Q: The target is the Mu-like prophage FluMu N-terminal domain-containing protein from Zooshikellaceae, possibly just one domain of it: MPEGYLIRSKQSPGFRRCNRYFPYEGITIPTNELDADTLATLKAEPRLIIKHGEFEGLAEEVEINKTTPDALEDIIEVIGMLDANHNEDDWAKDGKPKVEAIEGLLGKDVSAAQRNQAWAEYQQRVK

The starting design is a 74-residue minibinder: SKRALRRAFRREMRRLFEMELSMEEFEREHERARRELMEEFGGLMPAEEIERLMRLGYLFFEREYERRLRRAAQ

Folding the sequences together gives this model.
């Protein structure tokens, strides 16, 4: 009864397309959560395997927002990658990493306070 | 430990970024690096930790690759 798509990346660990992450092990998405334009784009992507059918457990939005082990540690790791491959578009004039650069890589909201805390901790670790 | 994994991961990603790879070349090298990290650290920590770092590295490279293409087109 619940119709949807099982979408799997051909490459490991996966990749992002249409503002979603597609893991190598696959994800199921209900039919009503993909508009026609998004579905057409995904069908055209050669790196994806797409099966249409009826799948149990089509509550994928809950799984997308699953709790991560340590949000601060994740932010610190992202800052480390931005620092190791410096691109001035990712850094504010005051020398701090931009919040939106971190959000873009983590795929979730990050406050300025969290960025400040993670940045201070990162700097302490790399001394 | 997590620190050792993170250092190895950063070192490998820096090496790959310095090679100025195409997306296709990066995907092959990224898979090789994932296997090597899994062999070295897979018995020492959950495989999910290694996979999460490799996802972050992939997403970071993809964004930087697109930026590189835009700059070359100027």
């Amino acid at each position: 009864m619940p119709e949807g798509y099982l979408i799997r990346s051909k490459q490991s660990p996966g990749f992002r397309r249409c503002n979603r992450y597609f893991p190598y092990e696959g994800i199921t998405i209900p039919t009503n959560e993909l508009d026609a334009d998004t579905l057409a784009t995904l069908k055209a992507e050669p790196r994806l395997i797409i099966k249409h059918g009826e799948f149990e457990g089509l509550a994928e939005e809950v799984e997308i927002n699953k709790t991560t082990p340590d949000a601060l540690e994740d932010i610190i790791e992202v800052i480390g990658m931005l620092d190791a491959n410096h691109n001035e578009d990712d850094w504010a004039k005051d020398g701090k990493p931009k919040v939106e650069a971190i959000e873009g890589l983590l795929g979730k909201d990050v406050s300025a306070a969290q960025r400040n805390q993670a940045w201070a901790e990162y700097q302490q670790r790399v001394k | 430990s997590k620190r050792a994994l993170r250092r190895a991961f950063r070192r490998e990603m820096r090496r790959l970024f310095e090679m100025e790879l195409s997306m296709e070349e990066f995907e092959r090298e990224h898979e090789r690096a994932r296997r090597e990290l899994m062999e070295e650290f897979g018995g020492l920590m959950p495989a999910e930790e290694i996979e999460r770092l490799m996802r972050l590295g992939y997403l970071f490279f993809e964004r930087e690759y697109e930026r590189r293409l835009r700059r070359a087109a100027q």

How does it sit on the target?

A: It has no clearly defined placement. All structures and binding effects here are computed, and none are measured.

Q: The first trial is Y58W/R67H, in binder helix 3, with no reliable contacts to go on. How does it compare with the starting design?

A: It falls short in predicted affinity. Its placement is also uncertain, so contacts offer no explanation.

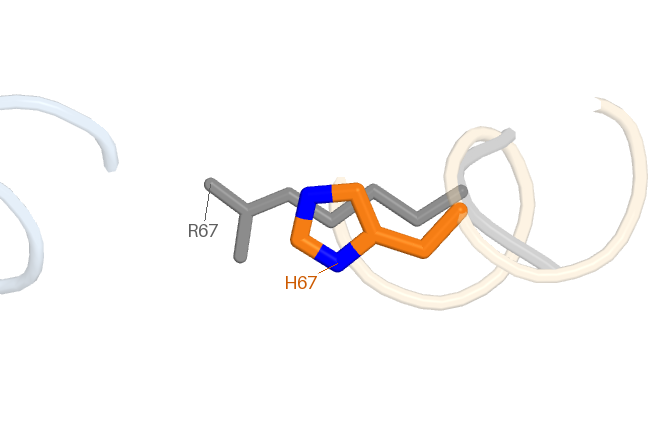
R67H, with the old binder overlaid on the new pose and no target residue close enough to draw; close-ups show old side chains gray, new ones orange and target residues blue. The close-ups each come from a single predicted structure, whose polar contacts are dashed; the discussion ignores those that don't recur across predictions.

Q: F17L/E27N/E31Y/R63E spans all three helices, again without known contacts. What does it do to affinity?

A: It lowers predicted affinity, with no dependable pose to show why. The starting design remains the parent, the best so far, on which each trial builds.

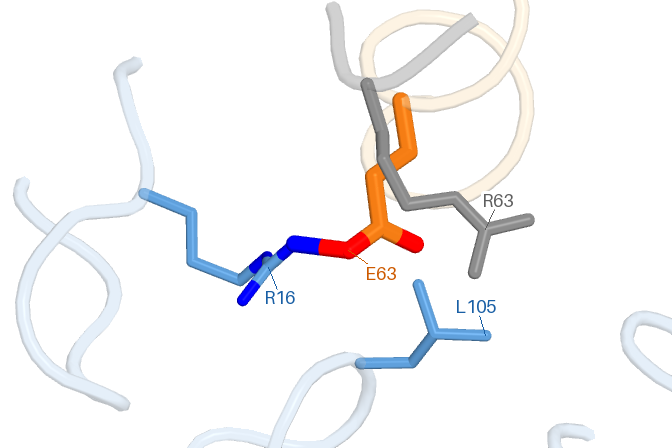
R63E near target R16 and L105, with the old binder overlaid on the new pose.

Q: R10H/E12K/R63Y changes helices 1 and 3, where contacts are still undefined. Does it bind more or less avidly?

A: Far more avidly, by prediction, and it becomes the parent. A clear pose emerges: binder H10 hydrogen-bonds to target E77, while K12 makes no lasting contact. Binder Y63 hydrogen-bonds to target D90 and rests against D90, A101, G104 and L105. Tyrosine's ring and hydroxyl plausibly suit this partly nonpolar, partly acidic patch, though no mutation is tested alone.

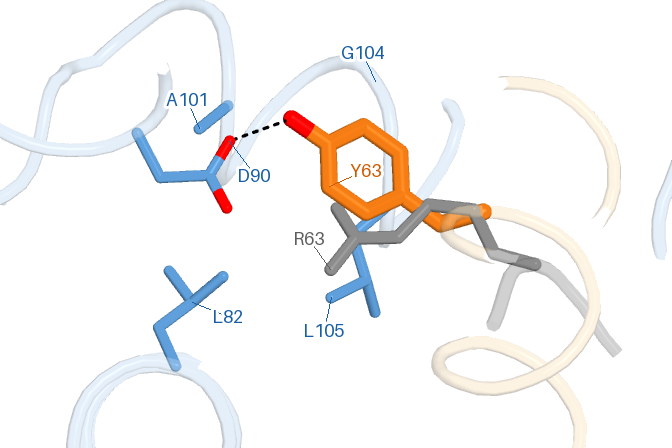
R63Y among target L82, D90, A101, G104 and L105.

Q: In the new parent, F9, H30, R34 and L59 touch target M81, P13, S12 and Y21, respectively. How would F9L/H30V/R34H/L59M change engagement?

A: It sharply weakens predicted engagement, and the pose becomes uncertain. Reshaping several contacting side chains may spoil the fit.

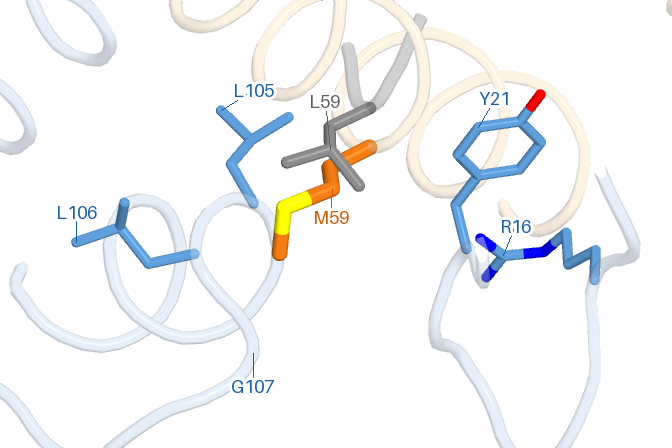
L59M near target R16, Y21, L105, L106 and G107.

Q: Binder E31 grazes target S12, and F60, in helix 3, nestles among target M81, L82, N85 and L105. Is E31Q/F60I a stronger binder?

A: No, it is predicted to be much weaker, with no settled placement. Isoleucine probably cannot fill the largely hydrophobic space as the ring does, though E31Q may contribute.

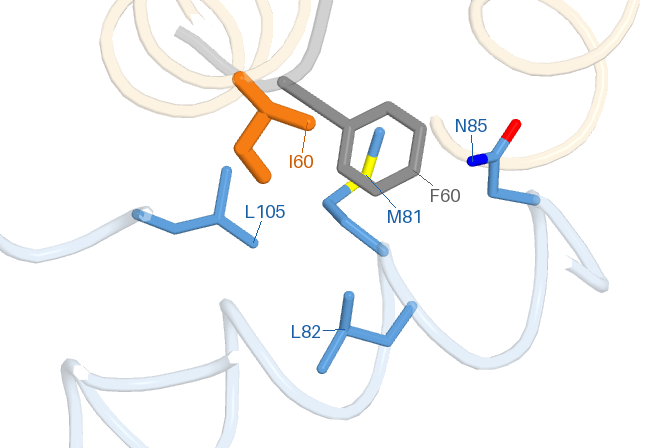
F60I beside target M81, L82, N85 and L105.

Q: Binder F9 touches target M81, R34 touches S12, and L56 lies against D74 and E77. What does F9L/R34E/L56S do to affinity?

A: It greatly reduces computed affinity and leaves the pose unclear. Small, polar serine may forfeit leucine's packing, but F9L appears in an earlier large loss too.

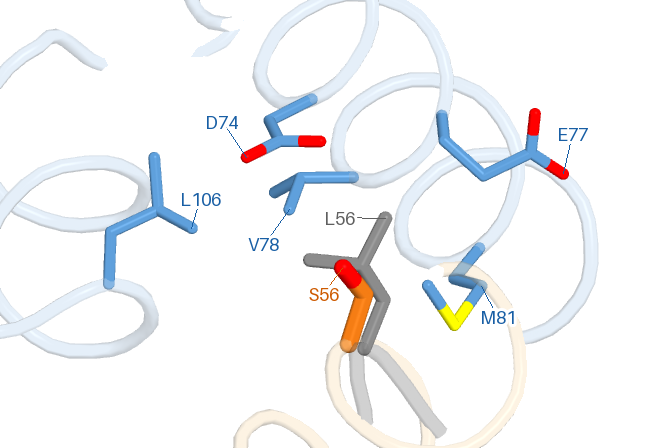
L56S near target D74, E77, V78, M81 and L106, with the variant overlaid on the earlier pose.

Q: In helix 3, R55 forms salt bridges with target E25 and D74 and touches P13 and Y21, while E62 pairs with target R16. How does R55L/E62Q compare with the parent?

A: It falls far short in predicted affinity and has no reliable placement. Both replacements are neutral, so lost charge pairing is a likely cause.

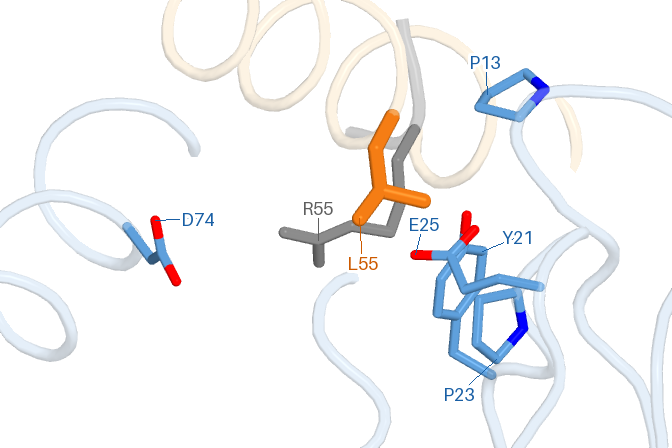
R55L near target P13, Y21, P23, E25 and D74.

Q: Binder R6 pairs with target E73 and E77, near the like-charged R125. M54 touches target P13, F60 sits in the M81 patch, and E62 pairs with R16. What does R6E/M54Q/F60S/E62P do to affinity?

A: It lowers predicted affinity steeply, and the pose loses definition. Placing an acid near acids, removing the ring and putting proline in a helix could each hurt.

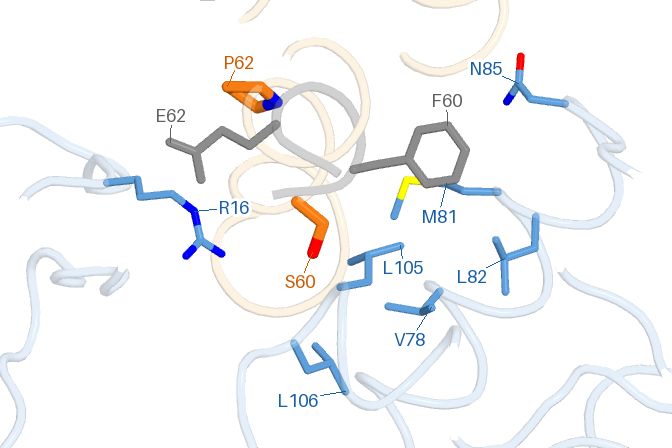
F60S/E62P near target R16, M81, L82, N85 and L105, with the variant overlaid on the earlier pose.

Q: In helix 3, E51 hydrogen-bonds to target S12, and E66 has no persistent partner. After E51R/E66Y, is binding more or less avid?

A: Apparently neither; modelled binding is about the same, and the parent stays. R51 brushes target P13, Y66 finds no partner, and binder R14 loses its hydrogen bond to the target's A84 backbone. Neither lost bond seems essential.

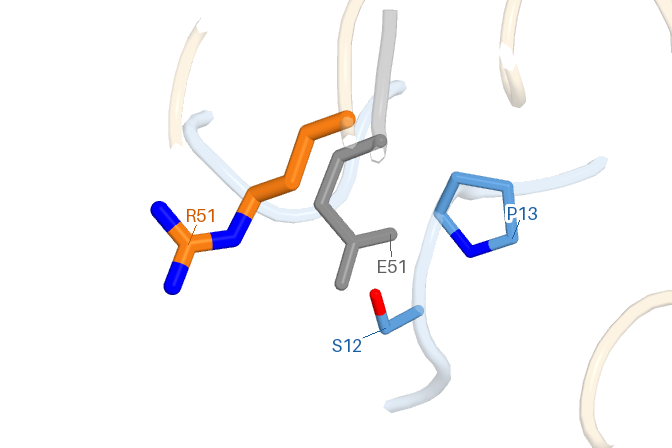
E51R beside target S12 and P13.

Q: Binder L59 touches target Y21, and Y63 bonds to target D90 beside A101, G104 and L105. How would L59A/Y63H change engagement?

A: It greatly weakens predicted engagement, leaving the placement doubtful. Both side chains shrink, probably costing packing, and histidine may not reach D90.

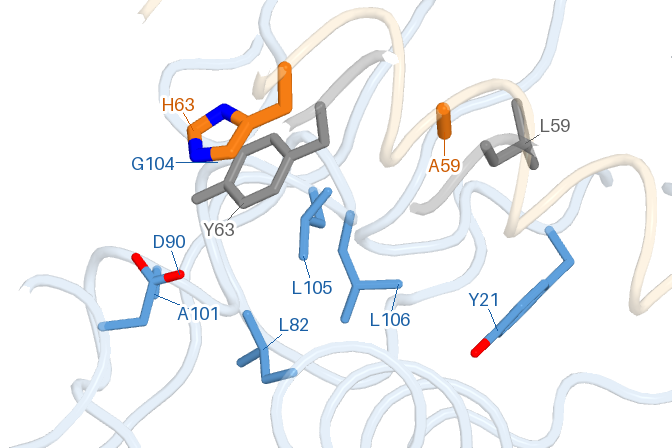
L59A/Y63H near target Y21, D90, A101, G104 and L105.

Q: In helix 1, R6 pairs with target E73 and E77, and R14 bonds to the target's A84 backbone. Is R6K/R14N a stronger binder?

A: Yes, it is predicted to be stronger and becomes the parent. K6 keeps both salt bridges and leans on target E77, while N14 hydrogen-bonds to target N85. Binder F17 gains contact with target M81, and R55 leaves P13. Helix 1 may sit more snugly, but the mutations share the credit.

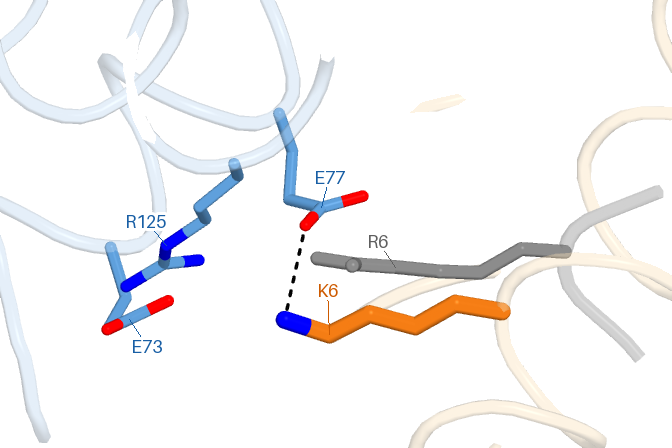
R6K with target E73, E77 and R125.

Q: Binder E64 lies near the like-charged target D90, while R71 hydrogen-bonds to target N87 and pairs with D89. What does E64Q/R71K do to affinity?

A: It raises predicted affinity, and both mutations carry forward. Q64 lightly touches target N85 and D90, and K71 holds no steady contact. Relieving repulsion between acids may outweigh the lost arginine bonds.

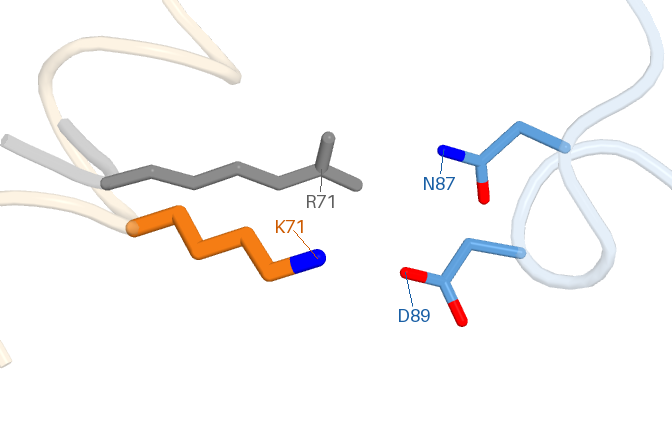
R71K near target N87 and D89.

Q: Binder E18, E48 and E66 have no lasting target contacts. How does E18P/E48S/E66A compare with the parent?

A: It matches the parent closely in predicted affinity and is not kept. The replacements also stay clear of the target, which may explain the tolerance, although binder R67 loses its hydrogen bond to target N87.

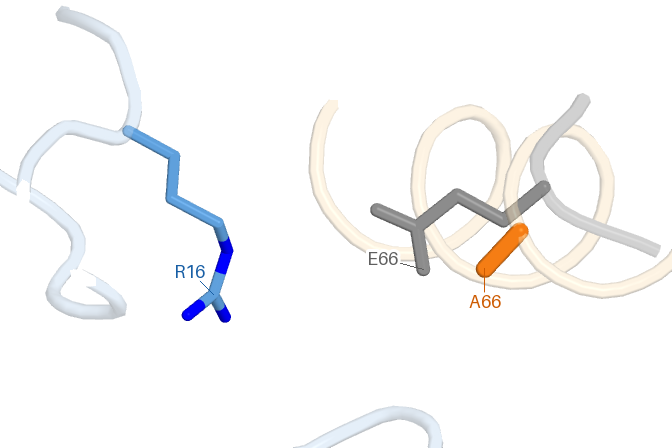
E66A near target R16.

Q: Binder K6 pairs with target E73 and E77, while R3, E18 and the loop residue M45 have no steady partners. What does R3E/K6R/E18P/M45V do to affinity?

A: It raises computed affinity, giving a new parent. The restored R6 pairs with and rests on target E77 but loses E73. P18 skims target N85, and E3 and V45 make no lasting contact. These contacts do not explain the gain.

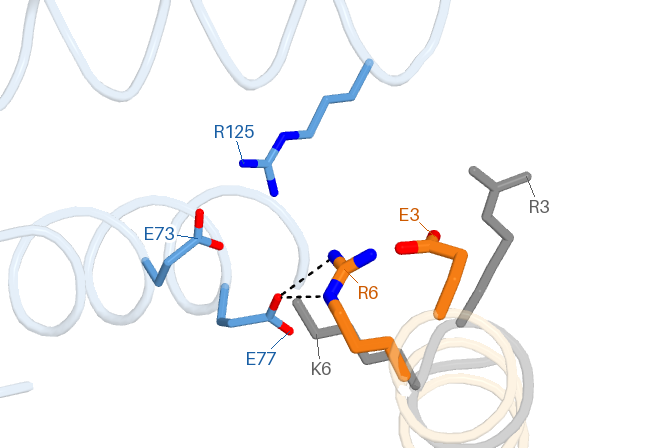
R3E/K6R near target E73, E77 and R125.

Q: In helix 1, H10 hydrogen-bonds to target E77, and F17 lies against target M81 and N85. After H10R/F17L, is binding more or less avid?

A: Less avid, the predictions suggest. R10 forms a salt bridge with target E77, while binder R6 switches from E77 to E73 and F9 comes against E77. L17 keeps N85 but loses M81. Binder R67 also loses its bond to target N87, and E49 approaches the like-charged target D70. The new salt bridge apparently cannot offset these changes.

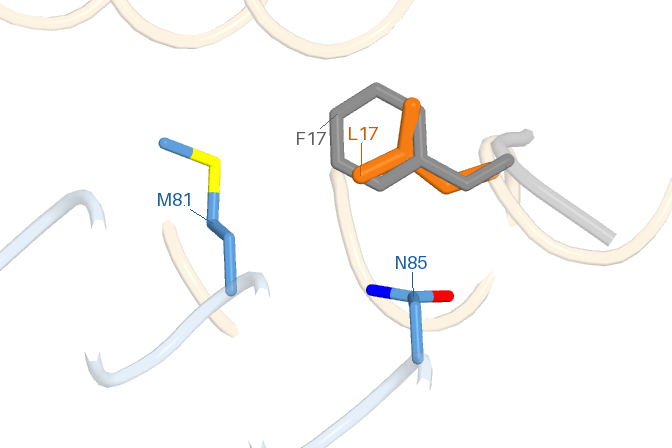
F17L beside target M81 and N85.

Q: Binder F60 sits among target M81, L82, N85 and L105, and Y63 bonds to D90 beside A101 and L105. How would F60W/Y63E change engagement?

A: It severely weakens predicted engagement, with no trustworthy pose. Tryptophan may be too bulky, and glutamate gives up the ring while likely repelling D90.

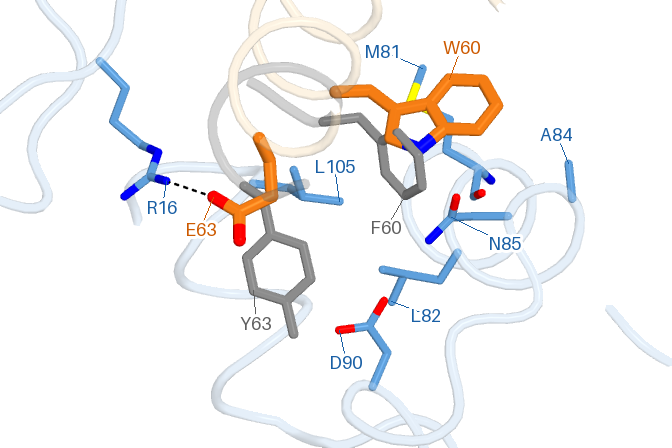
F60W/Y63E near target M81, L82, N85, D90 and L105.

Q: Binder H10 bonds to target E77, L56 lies against D74 and E77, and G57 just reaches M81. Is H10L/L56I/G57D a stronger binder?

A: No, it is predicted to be far weaker, and its placement is unresolved. Leucine's side chain cannot hydrogen-bond, isoleucine changes the packing shape, and aspartate may crowd M81. Any of these could matter.

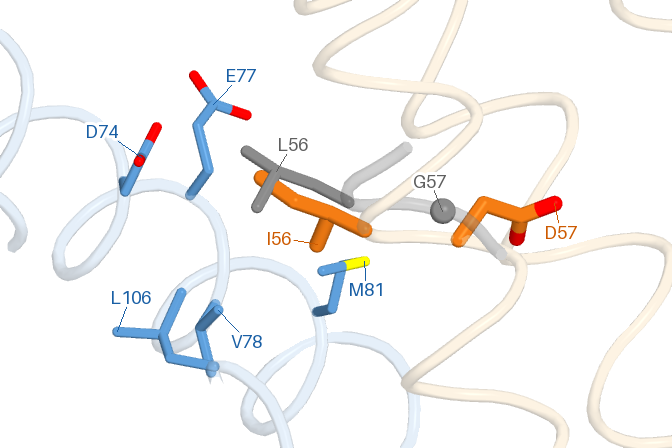
L56I/G57D near target D74, E77, V78, M81 and L106.

Q: Which design is best overall?

A: The parent produced by R3E/K6R/E18P/M45V, which also carries R10H/E12K/R63Y, R14N and E64Q/R71K. It has a well-defined modelled interface and far better predicted binding than the start.

Its sequence is: SKEALRRAFHRKMNRLFPMELSMEEFEREHERARRELMEEFGGLVPAEEIERLMRLGYLFFEYQYERRLRKAAQ

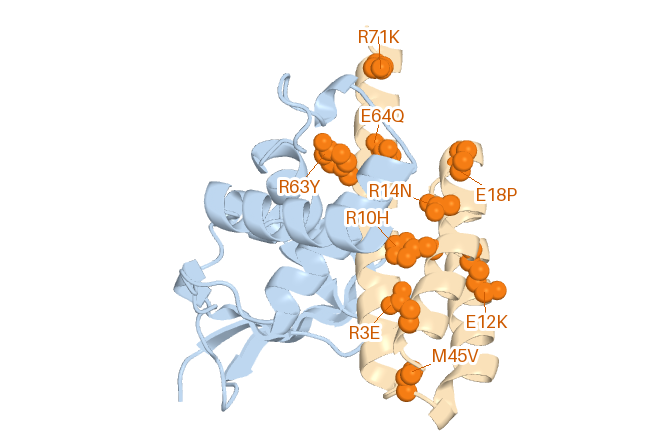
The final complex, with the target pale blue, the binder pale orange and side chains that differ from the start as orange spheres.

Q: What does this target want from a binder?

A: The predictions favor aromatic packing bordered by hydrogen bonds and positive charges. Binder F60 covers target M81, L82, N85 and L105, with F17 alongside on M81 and N85. Y63 combines ring packing against target A101 and L105 with a hydrogen bond to D90.

Along the target's acidic stretch, they favor arginine or lysine at binder position 6 and histidine at 10 for E77, and R52 for D74, with leucines at 53 and 56 supplying packing. At the target's loop, binder N14 bonds to N85, and R67 engages N87 and D90.

They disfavor resizing F60, replacing Y63 or L56, placing acids near target E77 or D90, and neutralizing binder R55 and E62 together. Every trial combines mutations, so these preferences for individual positions remain inferences.